Redesigning an antibody Fv against a defensin-like peptide, one design at a time

Target, a defensin-like cysteine-rich peptide from asterids (possibly one domain of the sequence shown): MQTKYIFALMVLLVLALSSHDANGSLCRSPSQKFKGPCFSDSNCQSVCEGEGFTGGECEGFRRRCFCSKPC
Starting design, an antibody Fv with heavy chain (HC) and light chain (LC): VH: EVQLVESGGGLVQPGRSLRLSCAASGFTFSSYIMHWVRQAPGKGLEWVSGIMKDENESGYADSVKGRFTISRDNAKNSLYLQMNSLRAEDTALYYCAKPLGTSSKHGGIFGVWGQGTMVTVSS VL: DIQMTQSPSSVSASVGDRVTITCRATQGILNKLAWYQQKPGKAPKLLIYAASTLQSGVPSRFSGSGSGTDFTLTISSLQPEDFATYYCQQTLIGPFTFGGGTKVEIK

Predicted starting complex, target first:
């Protein structure tokens, strides 16, 4: 009984936080683990997700991986 | 039929330059990231350089950075490697390599290789 | 750079044998690993990508497994045409480094 009410409250909280994040800006920083030429946005994103970010993409003339998250 | 044909190899002295070419056919060249990979005689494979579709962005192995320049001409379906200040350790068979596909998930997976052009750097 | 250590450096085997080649990365590479076959005087040929996905036209006796840092190529029943050198390659981060190769020879 109590467990399903706690779960429902947690889901509602996550949905509220998610809608708040949809209005925020993205913070970007260089990946700490992706230390080399970046030829795959998909690979960059995967490494960034392992670092606790929500996204990542290759950028710039030197093709470096940058991670992103709501902030 | 996808084909990659390398040319421009030869015997040169240390400190000299060579320019390699790779003629591509059988696919939409301008849609693919392209790469150079080399293999010293009797040795393994070493990635050298890659270039993005739009010619403006490229990457290099540390062993060649500052000496080699990758470029492409999408109108001529051609990939190039300008090799300056050549050293004995640059002696290798140089391959042109095409990724498995155009998707970013395929960027480092070499689906088609040319037959290579031999570069020998010797006194 | 991510270094790839491949073992054994050579293996001598008979037709019909099961052959296992291992590849280790110096850091985690997810499933971003490819295997290539190279016969003397020929360009490398892609066998497997994403650790376990067979390239079109590659016989089903070839299989790949592993994730993270430790990967395996297996040939379940060696055939005469399988005598070649095999290379692993990490496909996550440039430079796209290769293992040192494993030469498979007839006993």
């Amino acid at each position: 009984m109590q467990t399903k009410y706690i779960f429902a409250l947690m889901v509602l909280l996550v949905l509220a936080l998610s809608s708040h994040d949809a209005n925020g800006s993205l913070c970007r920083s260089p990946s700490q683990k992706f230390k080399g030429p970046c030829f795959s946005d998909s690979n960059c994103q995967s490494v960034c997700e392992g670092e606790g970010f929500t996204g990542g993409e290759c950028e710039g003339f030197r093709r470096r991986c940058f991670c992103s998250k709501p902030c | 039929e996808v084909q990659l044909v390398e040319s421009g190899g030869g015997l040169v002295q240390p400190g000299r330059s060579l320019r390699l070419s790779c003629a591509a056919s059988g696919f939409t060249f301008s849609s693919y990231i392209m790469h150079w990979v080399r293999q010293a005689p009797g040795k393994g494979l070493e990635w050298v350089s890659g270039i993005m579709k739009d010619e403006n962005e490229s990457g290099y192995a540390d062993s060649v950075k500052g000496r080699f320049t990758i470029s492409r001409d999408n109108a001529k379906n051609s990939l190039y490697l300008q090799m300056n200040s050549l050293r004995a350790e640059d002696t290798a068979l140089y391959y042109c390599a095409k990724p498995l596909g155009t998707s970013s998930k395929h960027g480092g997976i070499f689906g088609v290789w040319g037959q290579g052009t031999m570069v020998t750097v010797s006194s | 750079d991510i270094q790839m250590t491949q073992s054994p450096s050579s293996v001598s085997a008979s037709v019909g044998d099961r052959v296992t080649i291992t590849c280790r990365a110096t850091q985690g590479i997810l499933n971003k690993l490819a295997w290539y076959q190279q016969k003397p005087g020929k360009a490398p040929k892609l066998l497997i990508y994403a650790a376990s996905t067979l390239q079109s036209g590659v016989p089903s006796r070839f299989s790949g497994s592993g994730s993270g840092t430790d990967f395996t190529l297996t040939i379940s029943s060696l055939q005469p045409e399988d005598f070649a050198t095999y290379y692993c390659q990490q496909t996550l981060i440039g430079p796209f480094t290769f293992g040192g190769g494993t030469k498979v020879e007839i006993k």

Defensin-like peptides are small proteins typically braced by disulfide bonds. The site here combines a loop from Lys33 to Ser40, a short helical stretch from Asp41 to Val47, and a second loop from Gly60 to Arg63. It offers exposed aromatics (Phe34, Phe39, Phe61), small polar residues (Ser40, Ser42, Asn43) and positive charge (Lys33, Arg62, Arg63). In the starting design, the heavy chain covers Phe39 and the second loop, while the light chain covers Asn43, Val47 and the stretch from Phe34 to Pro37. Phe39 touches both chains.

The structures are computed, and every verdict on binding comes from a predicted interface score, not an experiment. Each design is compared with the working design, the best so far. Antibody residues are numbered sequentially along each chain.

1. The first design combines HC I51L/S58R, both in CDR-H2. It scores below the starting design, a predicted loss. Ile51 only grazes Phe39, and Ser58 lightly meets Phe39, Phe61, Arg62 and Arg63. Arg58 would bring positive charge towards two target arginines, a plausible source of trouble, but the model places neither new side chain reliably. The starting design remains the working design.

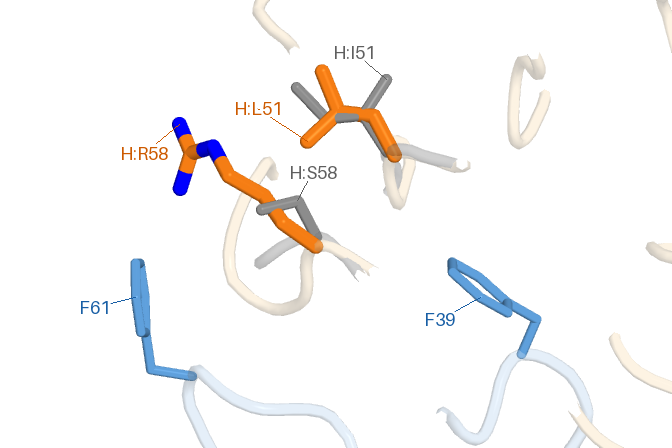
HC S58R and I51L modelled on the earlier design's pose, with the old side chains gray, the new ones orange, and target residues Phe39 and Phe61 blue. In every panel, a dashed line is a polar contact in that particular model; the text follows the consensus of the predictions, so the two can differ.

2. Next come HC G50I, at the start of CDR-H2, and LC L92F, in CDR-L3. This pair also scores below the working design, which stays unchanged. Gly50 lightly touches Phe39; Leu92 rests against Asn43 and Val47 and bonds to Asn43 through its backbone. Both substitutions add bulk, which may fit poorly, but the uncertain placement leaves the cause open.

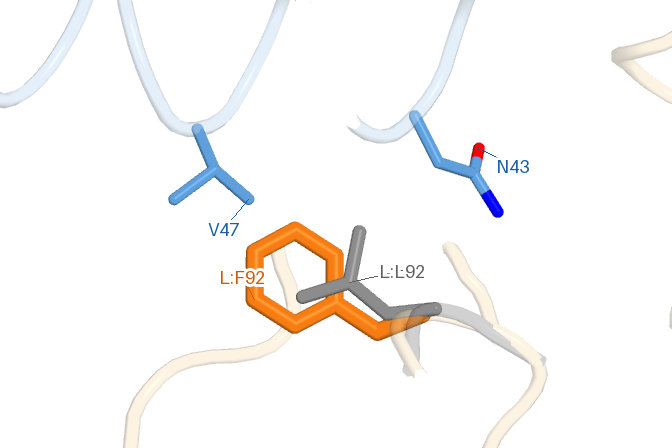
LC L92F modelled on the earlier design's pose, near target residues Asn43 and Val47.

3. HC S104D, in CDR-H3, is paired with LC T91N, in CDR-L3. The design scores far above its predecessor and becomes the working design. Ser104 already touches Ser40 and hydrogen-bonds to the backbone of Ser42. Asp104 keeps the contact with Ser40 and hydrogen-bonds to both serines, although it sits near the like-charged Asp41. Residue 91 keeps the same backbone bond to Asn43. The acid's added polarity probably suits the serines, but the pair alone cannot divide the credit.

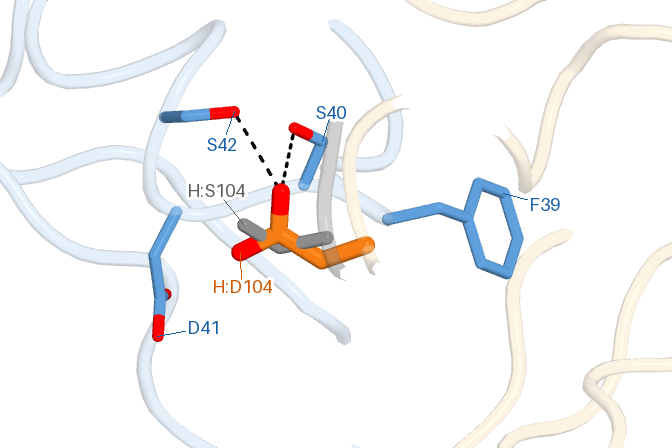
HC S104D beside target residues Phe39, Ser40, Asp41 and Ser42.

4. HC E57Q, in CDR-H2, joins LC N91A. The score is level with that of the working design, so neither substitution is carried forward. Glu57 forms a salt bridge with Arg63; Gln57 replaces it with a hydrogen bond and still rests against Phe61 and Arg63, though no longer Gly60. Ala91 keeps the backbone bond to Asn43, which does not depend on the side chain. The result hints that neither original side chain is essential, although opposing effects could cancel.

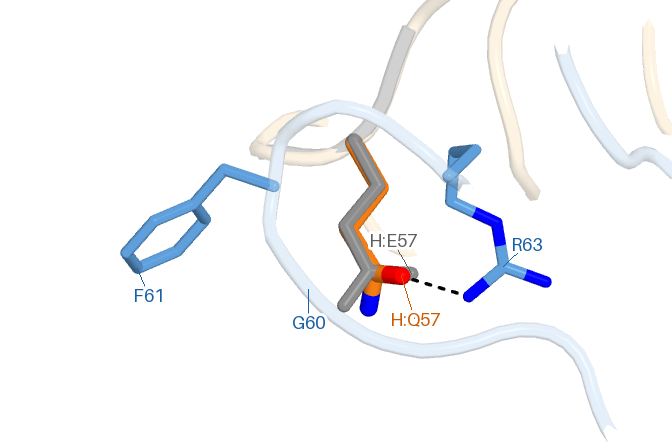
HC E57Q facing target residues Gly60, Phe61 and Arg63.

5. Two light-chain substitutions, K32R in CDR-L1 and L92G in CDR-L3, make up this design. It scores far below the working design and is set aside. Lys32 hydrogen-bonds to Asn43, while Leu92 rests against Asn43 and Val47. Glycine removes the hydrophobic side chain at position 92, a likely cost, but the new interface is not modelled reliably and the loss cannot be assigned.

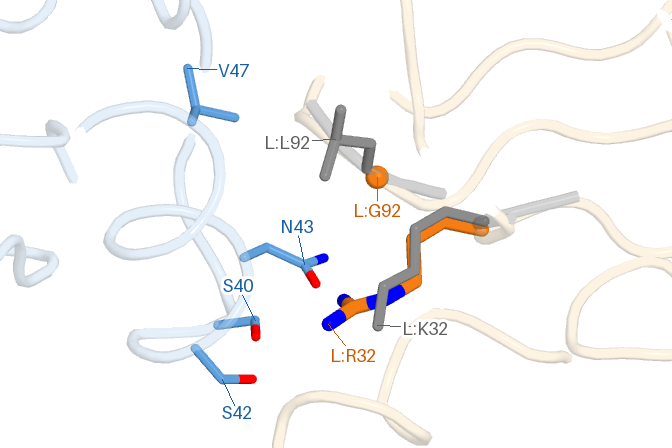
LC L92G and K32R modelled on the earlier design's pose, near target residues Ser40, Ser42, Asn43 and Val47.

6. HC P99V/G107A changes two positions in CDR-H3. The design scores above the previous best, a clear predicted gain, and both substitutions are kept. Neither original residue has a steady target contact, and Val99 still has none. Ala107 now touches Phe39, as does HC His35. A small added nonpolar surface beside an aromatic ring is a reasonable explanation, though Val99 may contribute indirectly.

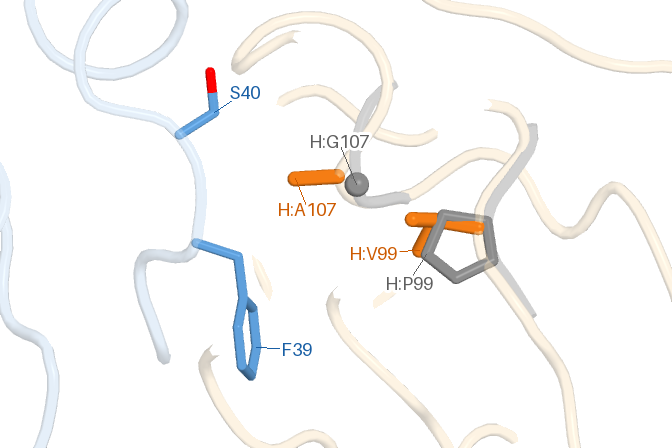
HC G107A and P99V, with target residues Phe39 and Ser40.

7. HC I51V, in CDR-H2, is tried with LC I93H, in CDR-L3. There is a predicted loss, and the working design stands. Val51 grazes Phe39 just as Ile51 does. At position 93, isoleucine touches Phe34 and Val47, whereas histidine keeps only Phe34. The more polar side chain may suit this greasy spot less well, even though LC Lys32 gains contact with Asn43.

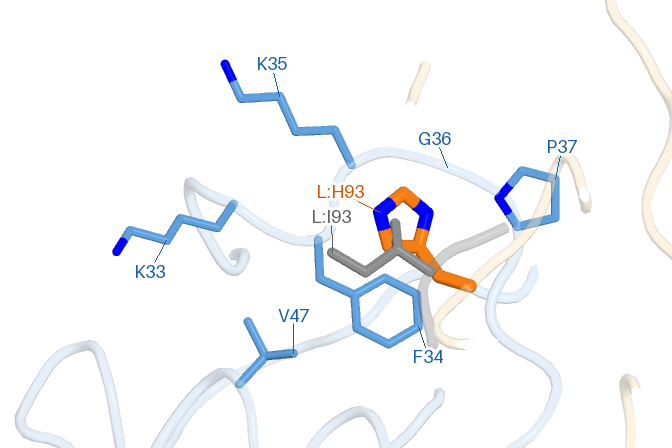
LC I93H near target residues Lys33, Phe34, Lys35, Gly36, Pro37 and Val47.

8. HC G59L, in CDR-H2, accompanies LC I93F. The pair scores far below the working design and is not carried forward. Leu59 gains contacts with Pro37, Phe39 and Arg63, while Phe93 keeps Phe34 but loses Val47. Elsewhere, HC Trp47 loses Pro37, and HC Ser58 loses its backbone bond to Phe61. Added bulk may disturb the surrounding fit, so new contacts at position 59 do not ensure a better score.

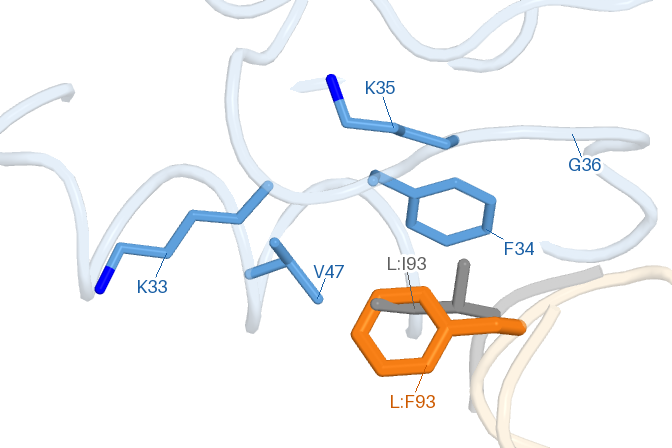
LC I93F near target residues Lys33, Phe34, Lys35, Gly36 and Val47.

9. HC E55P/K105P puts one proline in CDR-H2 and another in CDR-H3. The result is a predicted gain, and this becomes the working design. Residue 55 has no steady target contact before or after, and residue 105 only skims Ser40 and Ser42 in both versions. HC Asn56 gains contact with Phe61, but the contacts do not otherwise explain the improvement or show which proline matters.

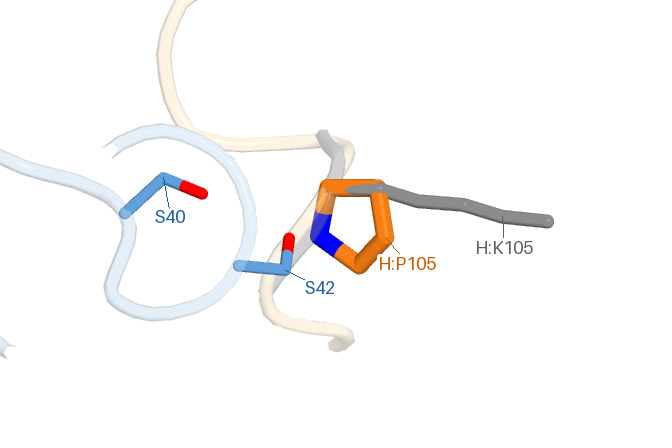
HC K105P beside target residues Ser40 and Ser42.

10. HC E57K reverses a charge in CDR-H2, alongside LC I29V in CDR-L1. The score is essentially unchanged, and the working design is retained. Glu57 touches Phe61 and forms a salt bridge with Arg63; Lys57 rests against Arg63 despite the like charge and gives up Phe61. Residue 29 has no steady target contact in either version. The contacts do not explain why so unfavorable a charge change leaves the score level.

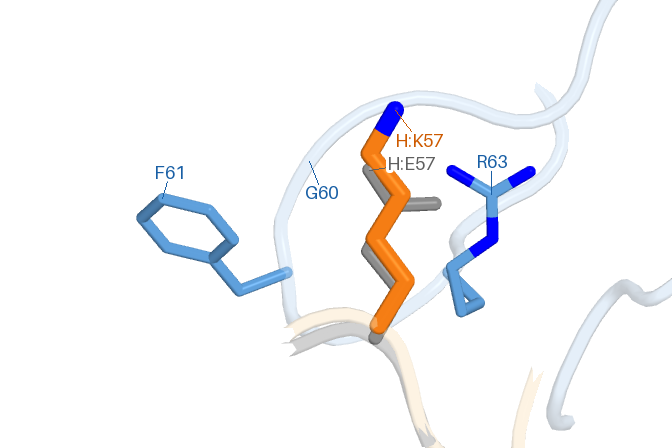
HC E57K facing target residues Gly60, Phe61 and Arg63.

11. HC M52K/D104P alters CDR-H2 and CDR-H3 together. It scores far below the working design, which is kept. Lys52 still touches Phe39 but loses Arg63. Pro104 retains only a backbone bond to Ser40, losing the aspartate side chain's hydrogen bonds around Ser40, Asp41 and Ser42. Contacts with Phe61 also disappear. Losing the polar group at 104 is a likely contributor, but Lys52 may share the blame.

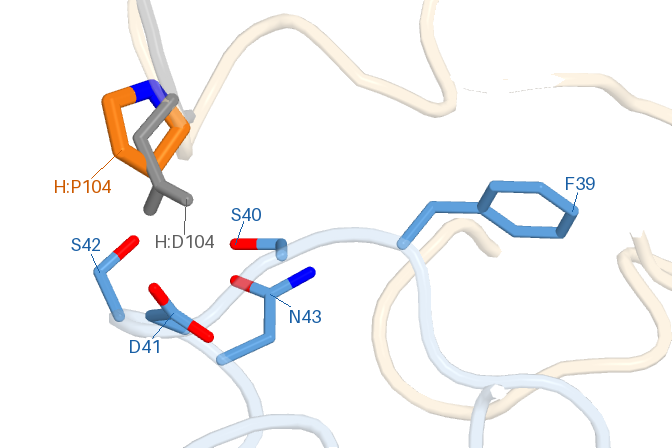
HC D104P beside target residues Phe39, Ser40, Asp41, Ser42 and Asn43.

12. HC G50N is combined with LC L92Y. The outcome is a large predicted loss, so both are dropped. Asn50 gains a firmer contact with Phe39. Tyr92 keeps leucine's contacts with Asn43 and Val47, then adds contact and a hydrogen bond with Ser46. Yet HC His35 loses Phe39, HC Glu57 loses Phe61, and HC Asp104 loses its contact with Asp41. The larger side chains may upset the wider fit, outweighing local gains.

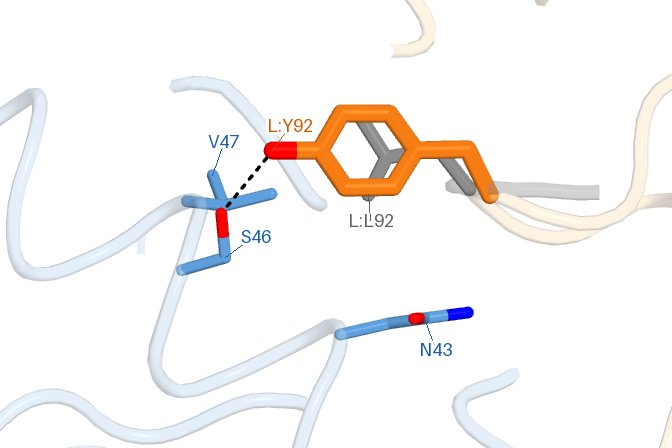
LC L92Y beside target residues Asn43, Ser46 and Val47.

13. HC G50D/G59R places two charged side chains in CDR-H2. This design falls far below the working design and goes no further. Asp50 merely grazes Phe39, as glycine does. Arg59 rests against Phe39 but sits close to the like-charged Arg63. His35 and Met52 lose Phe39, and Trp47 loses Pro37, all on the heavy chain. Bulk and charge repulsion are plausible causes, but the two substitutions cannot be separated.

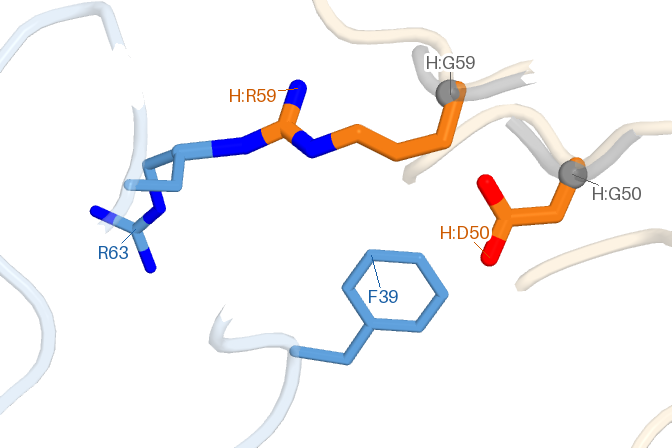
HC G59R and G50D, with the old binder laid onto the new pose and target residues Phe39 and Arg63 shown.

14. HC M52D/E57F exchanges the character of two CDR-H2 side chains. The pair scores below the working design, which remains in place. Asp52 forms a salt bridge with Arg63 but gives up methionine's contact with Phe39. Phe57 spreads across Gly60, Phe61, Arg62 and Arg63 but loses the original salt bridge. Asn56 and Ser58 lose their contacts with Phe61. Replacing a nonpolar side chain beside Phe39 with an acid may be costly.

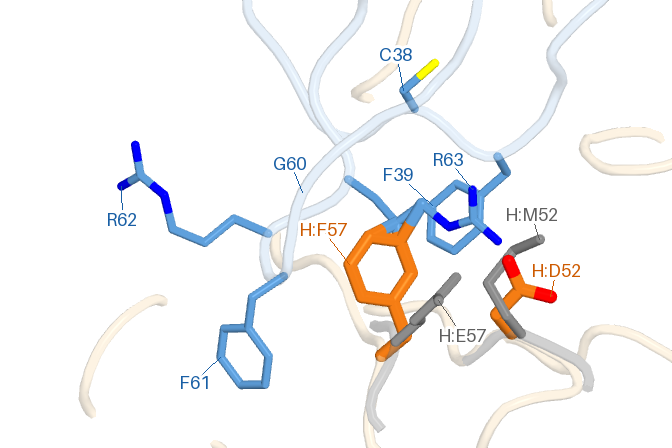
HC E57F and M52D near target residues Cys38, Phe39, Gly60, Phe61, Arg62 and Arg63.

15. LC G94Y/P95T changes neighboring residues in CDR-L3. It scores far below the working design and is discarded. Gly94 has a backbone-to-backbone hydrogen bond with Pro37. Tyr94 instead lays its side chain against Gly36 and Pro37, and that bond is lost. Thr95 also gives up proline's light touch on the same two residues. The bulk of tyrosine probably prevents the close backbone approach, though P95T may add to the loss.

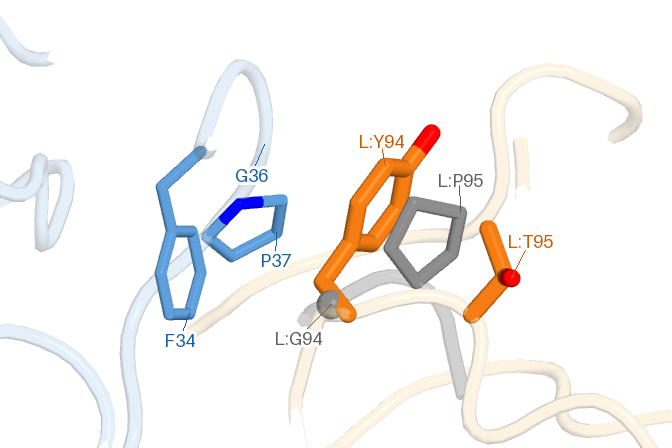
LC G94Y and P95T beside target residues Phe34, Gly36 and Pro37.

16. HC G50R and LC G94S replace two glycines on opposite chains. Again the score drops far below the working design, and neither substitution is kept. The originals offer a light touch on Phe39 and a backbone bond to Pro37, respectively. Both replacements are larger, which may matter at these close approaches, but the model gives no dependable new contacts from which to identify a cause.

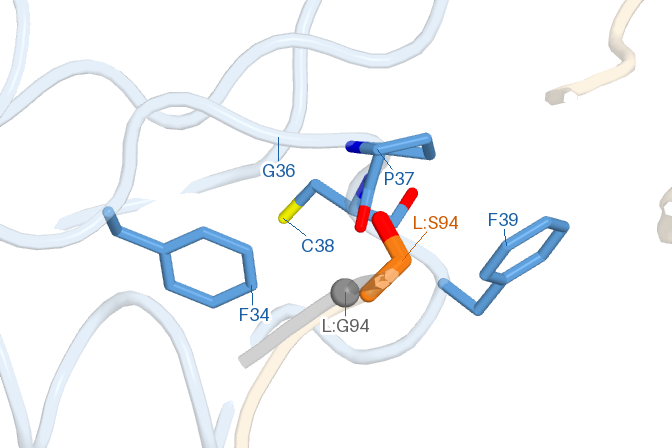
LC G94S modelled on the earlier design's pose, near target residues Phe34, Gly36, Pro37, Cys38 and Phe39.

17. HC G50A is paired with LC F96G, in CDR-L3. The design scores below the working design, a plain predicted loss. Ala50 makes a fuller contact with Phe39, but Gly96 abandons the contact that Phe96 makes there. LC Gly94 also loses its backbone bond to Pro37. Removing an aromatic side chain from beside Phe39 is the likelier cost, although G50A is not tested alone.

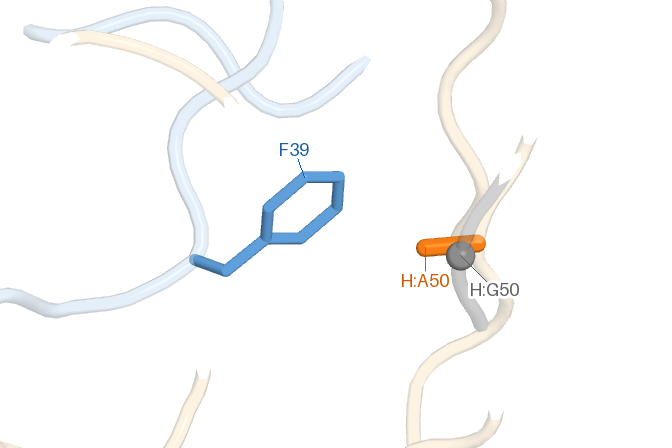
HC G50A beside target residue Phe39.

The overall best is therefore the design from paragraph 9, carrying HC S104D/P99V/G107A/E55P/K105P and LC T91N. It scores far above the starting design.

Final design: VH: EVQLVESGGGLVQPGRSLRLSCAASGFTFSSYIMHWVRQAPGKGLEWVSGIMKDPNESGYADSVKGRFTISRDNAKNSLYLQMNSLRAEDTALYYCAKVLGTSDPHAGIFGVWGQGTMVTVSS VL: DIQMTQSPSSVSASVGDRVTITCRATQGILNKLAWYQQKPGKAPKLLIYAASTLQSGVPSRFSGSGSGTDFTLTISSLQPEDFATYYCQQNLIGPFTFGGGTKVEIK

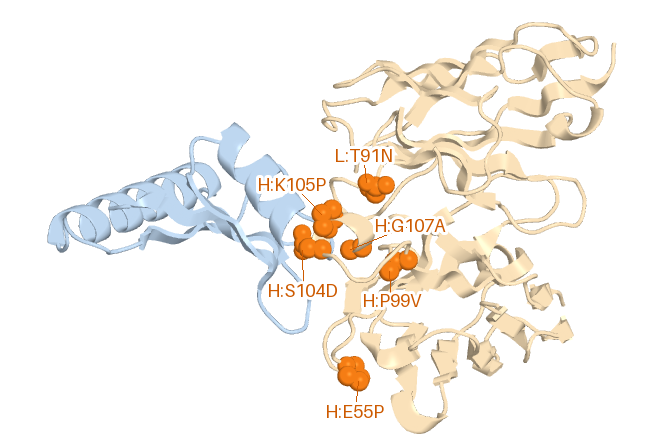
The whole final complex, with the target pale blue, the binder pale orange, and the side chains that differ from the start shown as orange spheres.

What this target wants from a binder

The predictions favor a heavy chain that surrounds Phe39 with His35, Trp47, Met52 and a small Ala107. Met52 is best kept nonpolar: lysine and aspartate both appear in losing pairs. Near Ser40 and Ser42, a polar, hydrogen-bonding side chain at HC 104 looks valuable. Aspartate arrives with a large predicted gain, and its replacement by proline accompanies a large loss, though neither change is isolated.

On the light chain, the predictions favor Leu92 against Asn43 and Val47, Ile93 against Phe34 and Val47, and Phe96 against Phe39. Larger or smaller replacements at 92, and histidine or phenylalanine at 93, all occur in losing pairs. Lys32 adds a hydrogen bond to Asn43. Residue 91 bonds to Asn43 through its backbone, so its side chain may matter less.

Gly94 is best left small so that its backbone can meet Pro37. HC Gly50 and Gly59 also look safest unchanged, since every tested replacement comes with a loss, even where it gains contacts. HC 57 is more forgiving: glutamine and lysine leave the score level, so the salt bridge to Arg63 does not appear decisive. The prolines at HC 55 and 105 are worth keeping as a pair, but their benefit remains unexplained. Above all, the predictions favor preserving the whole fit over adding one more contact, and paired substitutions leave individual effects uncertain.